Q: The target is an MmcB family DNA repair protein from Alphaproteobacteria.

Target sequence: MESGDVRRGVFRWLVRAGVMPLAEVSLGCGRRADVLGADTAGRLTLVEIKVSLADLRGDRKWPDYLDWCDRFFWAVPEPLAAAVVGEAFAPERTGVLVADRYDAALIRDAPWLPLSAARRKAETLRFARAAACRLAVASDPEMMAFADA

Starting minibinder: MERRLTLRELLRKMEEMERLVREALEGGPEEEAAALEEAARIAAEIVARLPGYKEVMRRFSERLERKYGYNASLILRVAVLVGEGLDEERRRQ

Structure prediction before any mutation:
Amino acid sequence: MESGDVRRGVFRWLVRAGVMPLAEVSLGCGRRADVLGADTAGRLTLVEIKVSLADLRGDRKWPDYLDWCDRFFWAVPEPLAAAVVGEAFAPERTGVLVADRYDAALIRDAPWLPLSAARRKAETLRFARAAACRLAVASDPEMMAFADA
Amino acid sequence: MERRLTLRELLRKMEEMERLVREALEGGPEEEAAALEEAARIAAEIVARLPGYKEVMRRFSERLERKYGYNASLILRVAVLVGEGLDEERRRQ
């Protein structure tokens, strides 16, 4: 299962939940989220995709993302579902999705840990500008020469 | 080793799982997570008490997909995988 397959299911789940997603979003800290989505209130959901158990267990930097979203989810393919149940992965702070290329299922919901108003405003604007840029480039591929997407 | 499920018990558990899948499909994230957690606990009982459960659950998953769509089958399959993990963890303790 490739990360793009997991991402496709994550996107579908997020959209059904009222969260409009983008892939590979740069955050104000300079790190890049696998998926970032915004809801109608401007609340930010961040999803990190892990496609192997080694990758999941080896990630030591994921807490850095908690200051850049209102909710955080891990997203993993079906073969990892049992391992995620048996391991902590900070269950009081993170949620878990199992996804494939067609959809996702929510194993554990994530708590809302709100960003400061200032950071949410800045990161929501960054998200909106990223979305607008990608849309502009999709409409006019020659736009890539001007953009720093 | 726990006593094998009777057919009546299995059918009752499958009906309950189907209800939970419907709740997950119709609810928001909190309802989806709660429904899947409960479905996984039922699945763990089936895993522990029904020899050959994999084929039964596979056929059940296919039926739910025909009835409710792809996401229903994914929810059920994930519940079974989580249930397998719960059963395995219980046996290690």

A: Every structure and binding outcome here is a computed prediction; nothing is measured.

Q: Binder L36, in helix 2, only grazes target A105, L106 and I107. Is L36M predicted to outperform the starting design?

A: Yes, by a wide margin, and it becomes the running best. M36 brushes the same residues just as lightly, so the contacts don't explain the gain. Flexible, unbranched methionine may simply settle more easily beside this target strand.

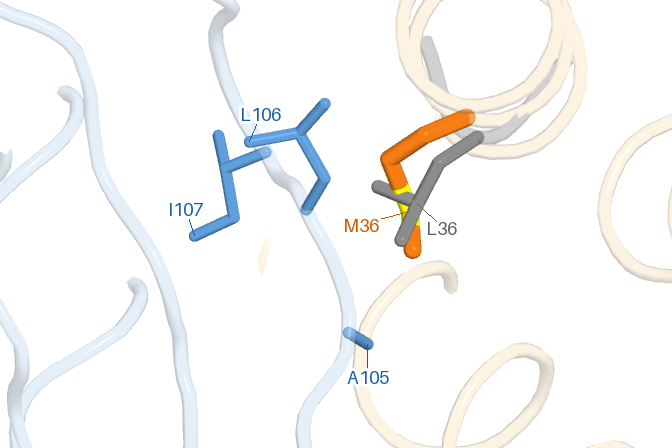
L36M beside target A105, L106 and I107, with the old side chain gray, the new one orange and target residues blue. Only one of the repeated predictions is pictured each time, with dashes for its possible hydrogen bonds; the text goes by what most predictions agree on, which may be fewer bonds.

Q: Binder Y70, in helix 4, hydrogen-bonds to target D100 and rests against D100, Y102 and D103. In which direction does Y70E push binding?

A: Sharply downward, in the prediction. The mutant has no reliable placement on the target. Glutamate removes the ring and brings negative charge toward the target's aspartates, which probably repel it.

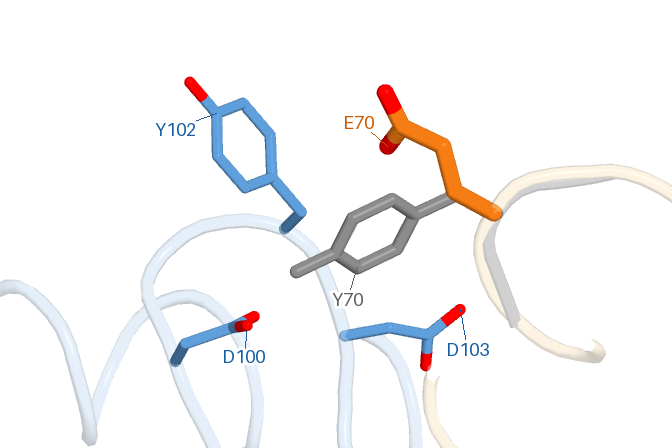
Y70E laid onto the earlier design's pose, with target D100, Y102 and D103.

Q: Binder P29, in helix 2, lies against target W13. Would P29H make a poorer binder?

A: No, it is predicted to be about as good, so P29 stays. Histidine keeps the W13 contact, reaches target A17 and L106, and hydrogen-bonds to target R71. The cost of partly burying a polar ring may cancel those additions.

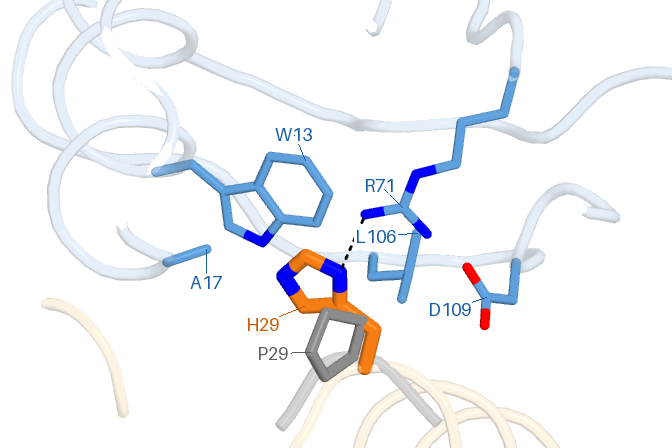
P29H with target W13, A17, R71, L106 and D109.

Q: In binder helix 4, N71 touches target D103, and L81 touches target E78 and A81. Does N71Y + L81Y improve or worsen binding?

A: It greatly worsens predicted binding. Y71 meets target R16 as well as D103, while Y81 keeps E78 but loses A81. Binder E30 also no longer sits near target D109. A bulky ring may shift the binder, but neither substitution can be blamed individually.

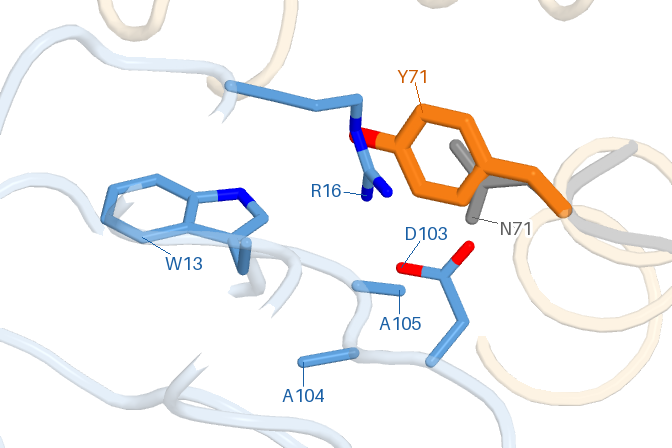
N71Y with target W13, R16, D103, A104 and A105.

Q: Binder E89, late in helix 4, just brushes target G86. What does E89I do to affinity?

A: It reduces predicted affinity severely, leaving no dependable bound arrangement. So faint an original contact doesn't account for a loss this large.

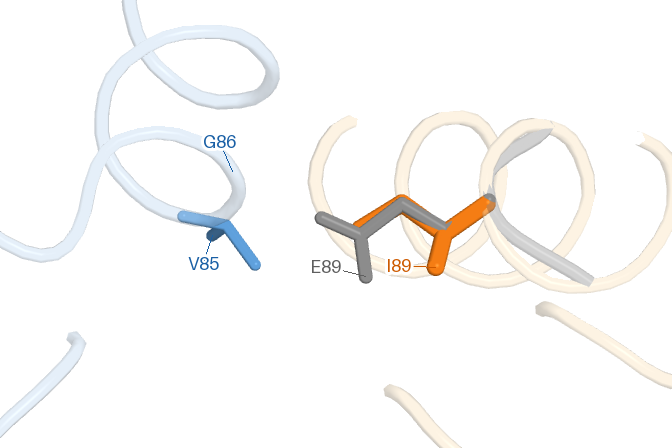
E89I superimposed on the earlier design's pose, with target V85 and G86.

Q: Binder R77, in helix 4, forms salt bridges with target E78 and D100. Does R77M outperform the running best?

A: No, it is predicted to underperform badly, and its position on the target becomes uncertain. Methionine is long but uncharged, so the likely cause is lost pairing with those acidic residues.

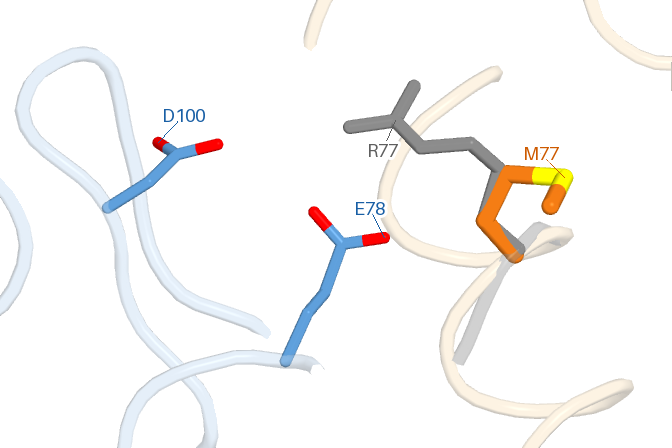
R77M laid onto the earlier design's pose, with target E78 and D100.

Q: Binder A33, in helix 2, sits against target L106 and D109. Which way does A33F move binding?

A: Far downward, as modelled. F33 adds target R108 to those contacts. Elsewhere, binder N71 gains a hydrogen bond to target D103, while binder Y70 loses its packing there. The ring is probably too large to fit without disturbing how the binder sits.

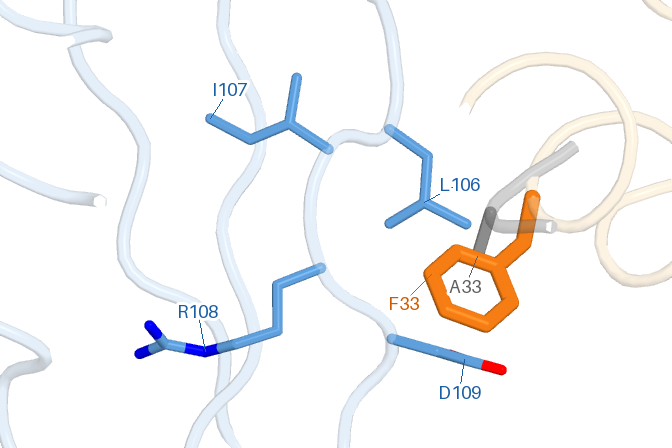
A33F with target L106, I107, R108 and D109.

Q: In binder helix 2, E30 lies near the similarly charged target D109, and E38 has no consistent target contact. Suppose E30A + E38R were present. Would binding be poorer?

A: No, it is predicted to be better, and both join M36 in the running best. A30 only skims D109, and R38 still lacks a steady partner. Relief of charge repulsion is a plausible reason, though the effects of the two substitutions can't be separated.

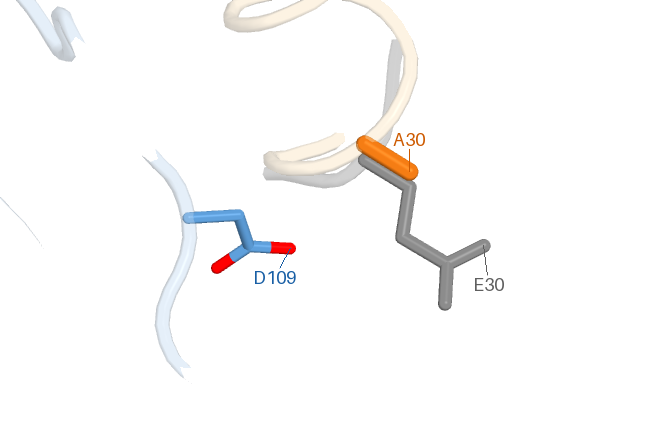
E30A with target D109.

Q: Binder L81 leans on target E78 and A81. Does L81N help or hurt?

A: Neither; it looks neutral in the prediction, and L81 stays. Asparagine trades that packing for a hydrogen bond to target E78, apparently an even exchange.

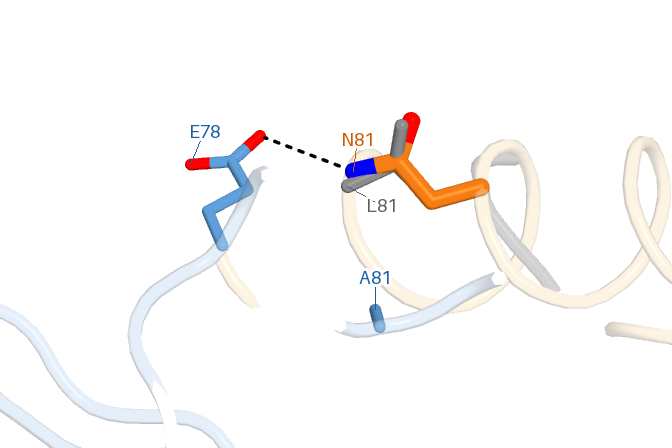
L81N with target E78 and A81.

Q: Binder Y70 packs among target D100, Y102 and D103, hydrogen-bonding to D100. What does Y70H do to affinity?

A: It leaves predicted affinity about where it is, so Y70 remains. Histidine loses the D103 contact but keeps the hydrogen bond and the packing against D100 and Y102. Set beside Y70E, this suggests the site suits a ring that can donate a hydrogen bond.

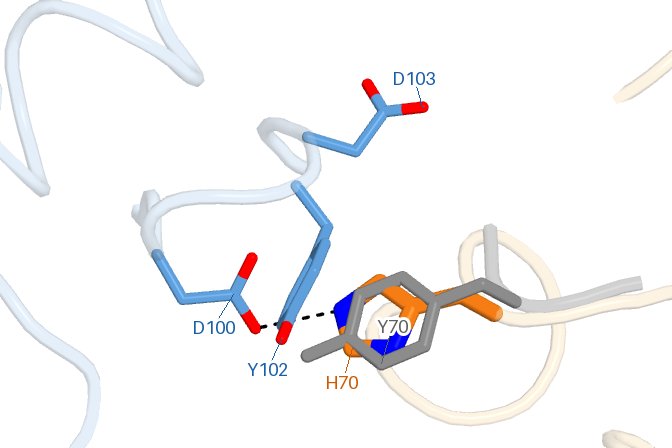
Y70H with target D100, Y102 and D103.

Q: Binder R77 pairs with target E78 and D100. Does R77Y beat the running best?

A: No, its computed binding falls far short, with no trustworthy docked structure. Tyrosine can donate a hydrogen bond but, like methionine, carries no positive charge. Together, these mutants point to charge as what matters here.

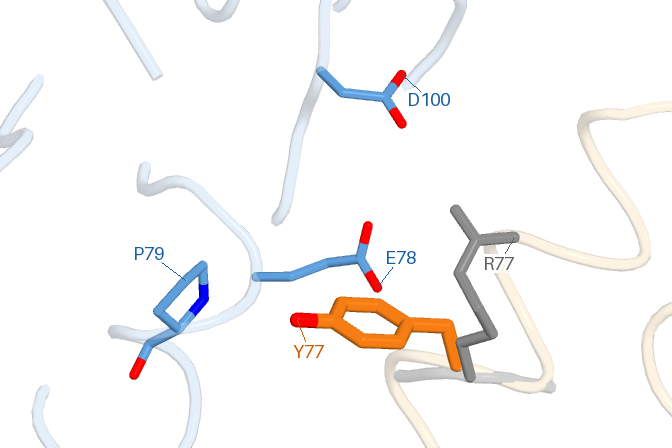
R77Y superimposed on the earlier design's pose, with target E78, P79 and D100.

Q: Binder N71 rests on target D103. In which direction does N71R push binding?

A: Strongly upward, by prediction, and it enters the running best. Binder R71 packs against target R16 and D103 and hydrogen-bonds to the backbone of target A104. That bond and the acidic neighborhood probably outweigh the nearby positive charge of R16. Tyrosine also reaches R16 in the earlier double mutant, but without the backbone bond.

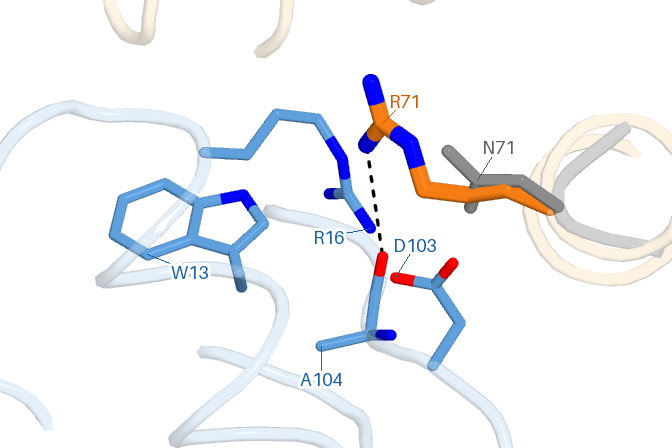
N71R with target W13, R16, D103 and A104.

Q: Binder A33 still touches target L106 and D109. Does A33M improve or worsen binding?

A: It worsens modelled binding, so alanine stays. M33 extends its contacts to target I107 and R108, binder M36 now packs against I107, and binder R71 gains a salt bridge with target D103. These added contacts don't explain the decline. As with phenylalanine, crowding is a reasonable guess.

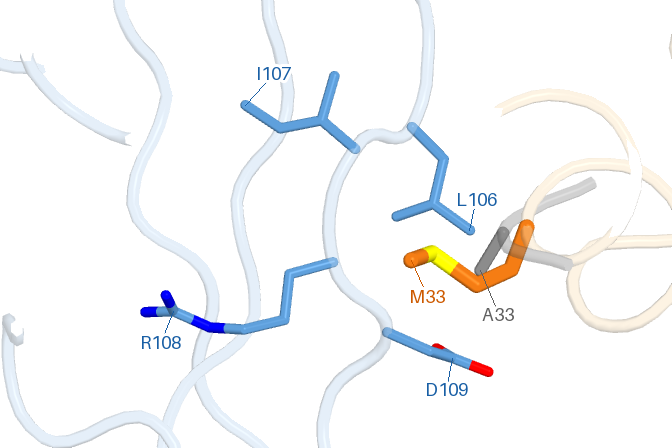
A33M with target L106, I107, R108 and D109.

Q: Binder P29 contacts target W13, while V78, in binder helix 4, nestles against target V98 and I107. What does P29V + V78Y do to affinity?

A: It cuts expected affinity sharply. V29 keeps the W13 contact, and Y78 adds target E78 and A105. Binder M36 gains packing against target I107, but binder A33 loses target L106 and binder Y70 loses target D103. Tyrosine may wedge the surfaces apart, though a contribution from P29V can't be excluded.

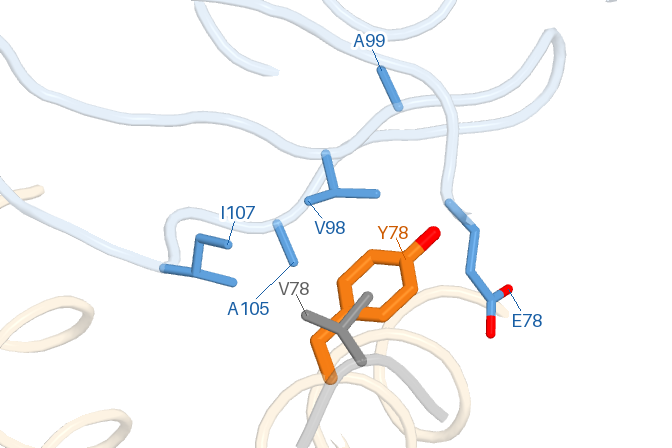
V78Y with target E78, V98, A99, A105 and I107.

Q: With binder R71 now beside it, Y70 still hydrogen-bonds to target D100 and touches D100, Y102 and D103. Does Y70H outperform this running best?

A: No, predicted performance is on par, and tyrosine stays. Histidine again keeps the D100 bond and the D100 and Y102 packing while giving up D103, suggesting that this last contact is dispensable.

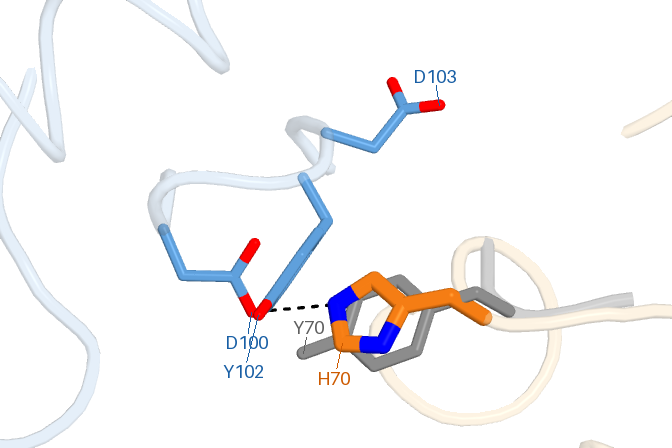
Y70H beside target D100, Y102 and D103.

Q: Which design is best overall?

A: The one carrying E30A + L36M + E38R + N71R. It is predicted to bind far better than the start, and its interface is modelled with confidence.

Final sequence: MERRLTLRELLRKMEEMERLVREALEGGPAEEAAAMERAARIAAEIVARLPGYKEVMRRFSERLERKYGYRASLILRVAVLVGEGLDEERRRQ

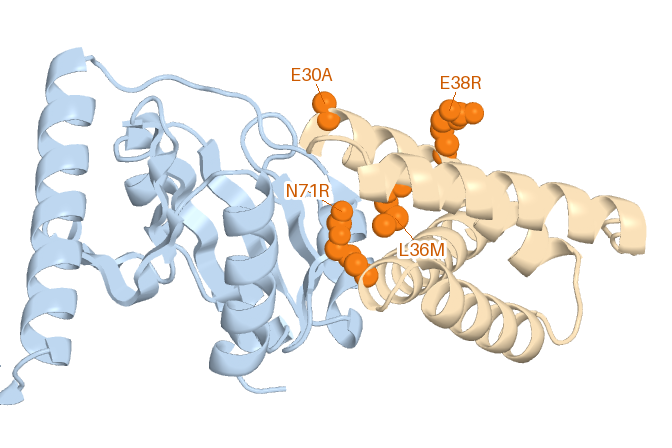
The final complex, with the target pale blue, the binder pale orange and side chains that differ from the start as orange spheres.

Q: What does this target want from a binder?

A: The predictions favor positive charges and hydrogen-bond donors on binder helix 4, facing the target's acidic surface. That means arginine at 77 to pair with target E78, arginine at 71 to reach the target A104 backbone, and tyrosine or histidine at 70 for target D100. Alongside them, binder L74, V78 and V82 lay nonpolar side chains over target A104, A105, V98, I107 and V85, though no mutant isolates their contributions. Binder position 81 accepts leucine or asparagine.

On binder helix 2, they favor proline or histidine at 29 against target W13, a small alanine at 33 and methionine at 36, with E32 hydrogen-bonding to target W13 and the L106 backbone. Alanine at 30 and arginine at 38 are favored as a pair.

They disfavor glutamate at binder position 70, uncharged residues at 77, bulk at 33, isoleucine at 89, and the combinations N71Y + L81Y and P29V + V78Y. Matching charge and size appears to count for more than adding contacts.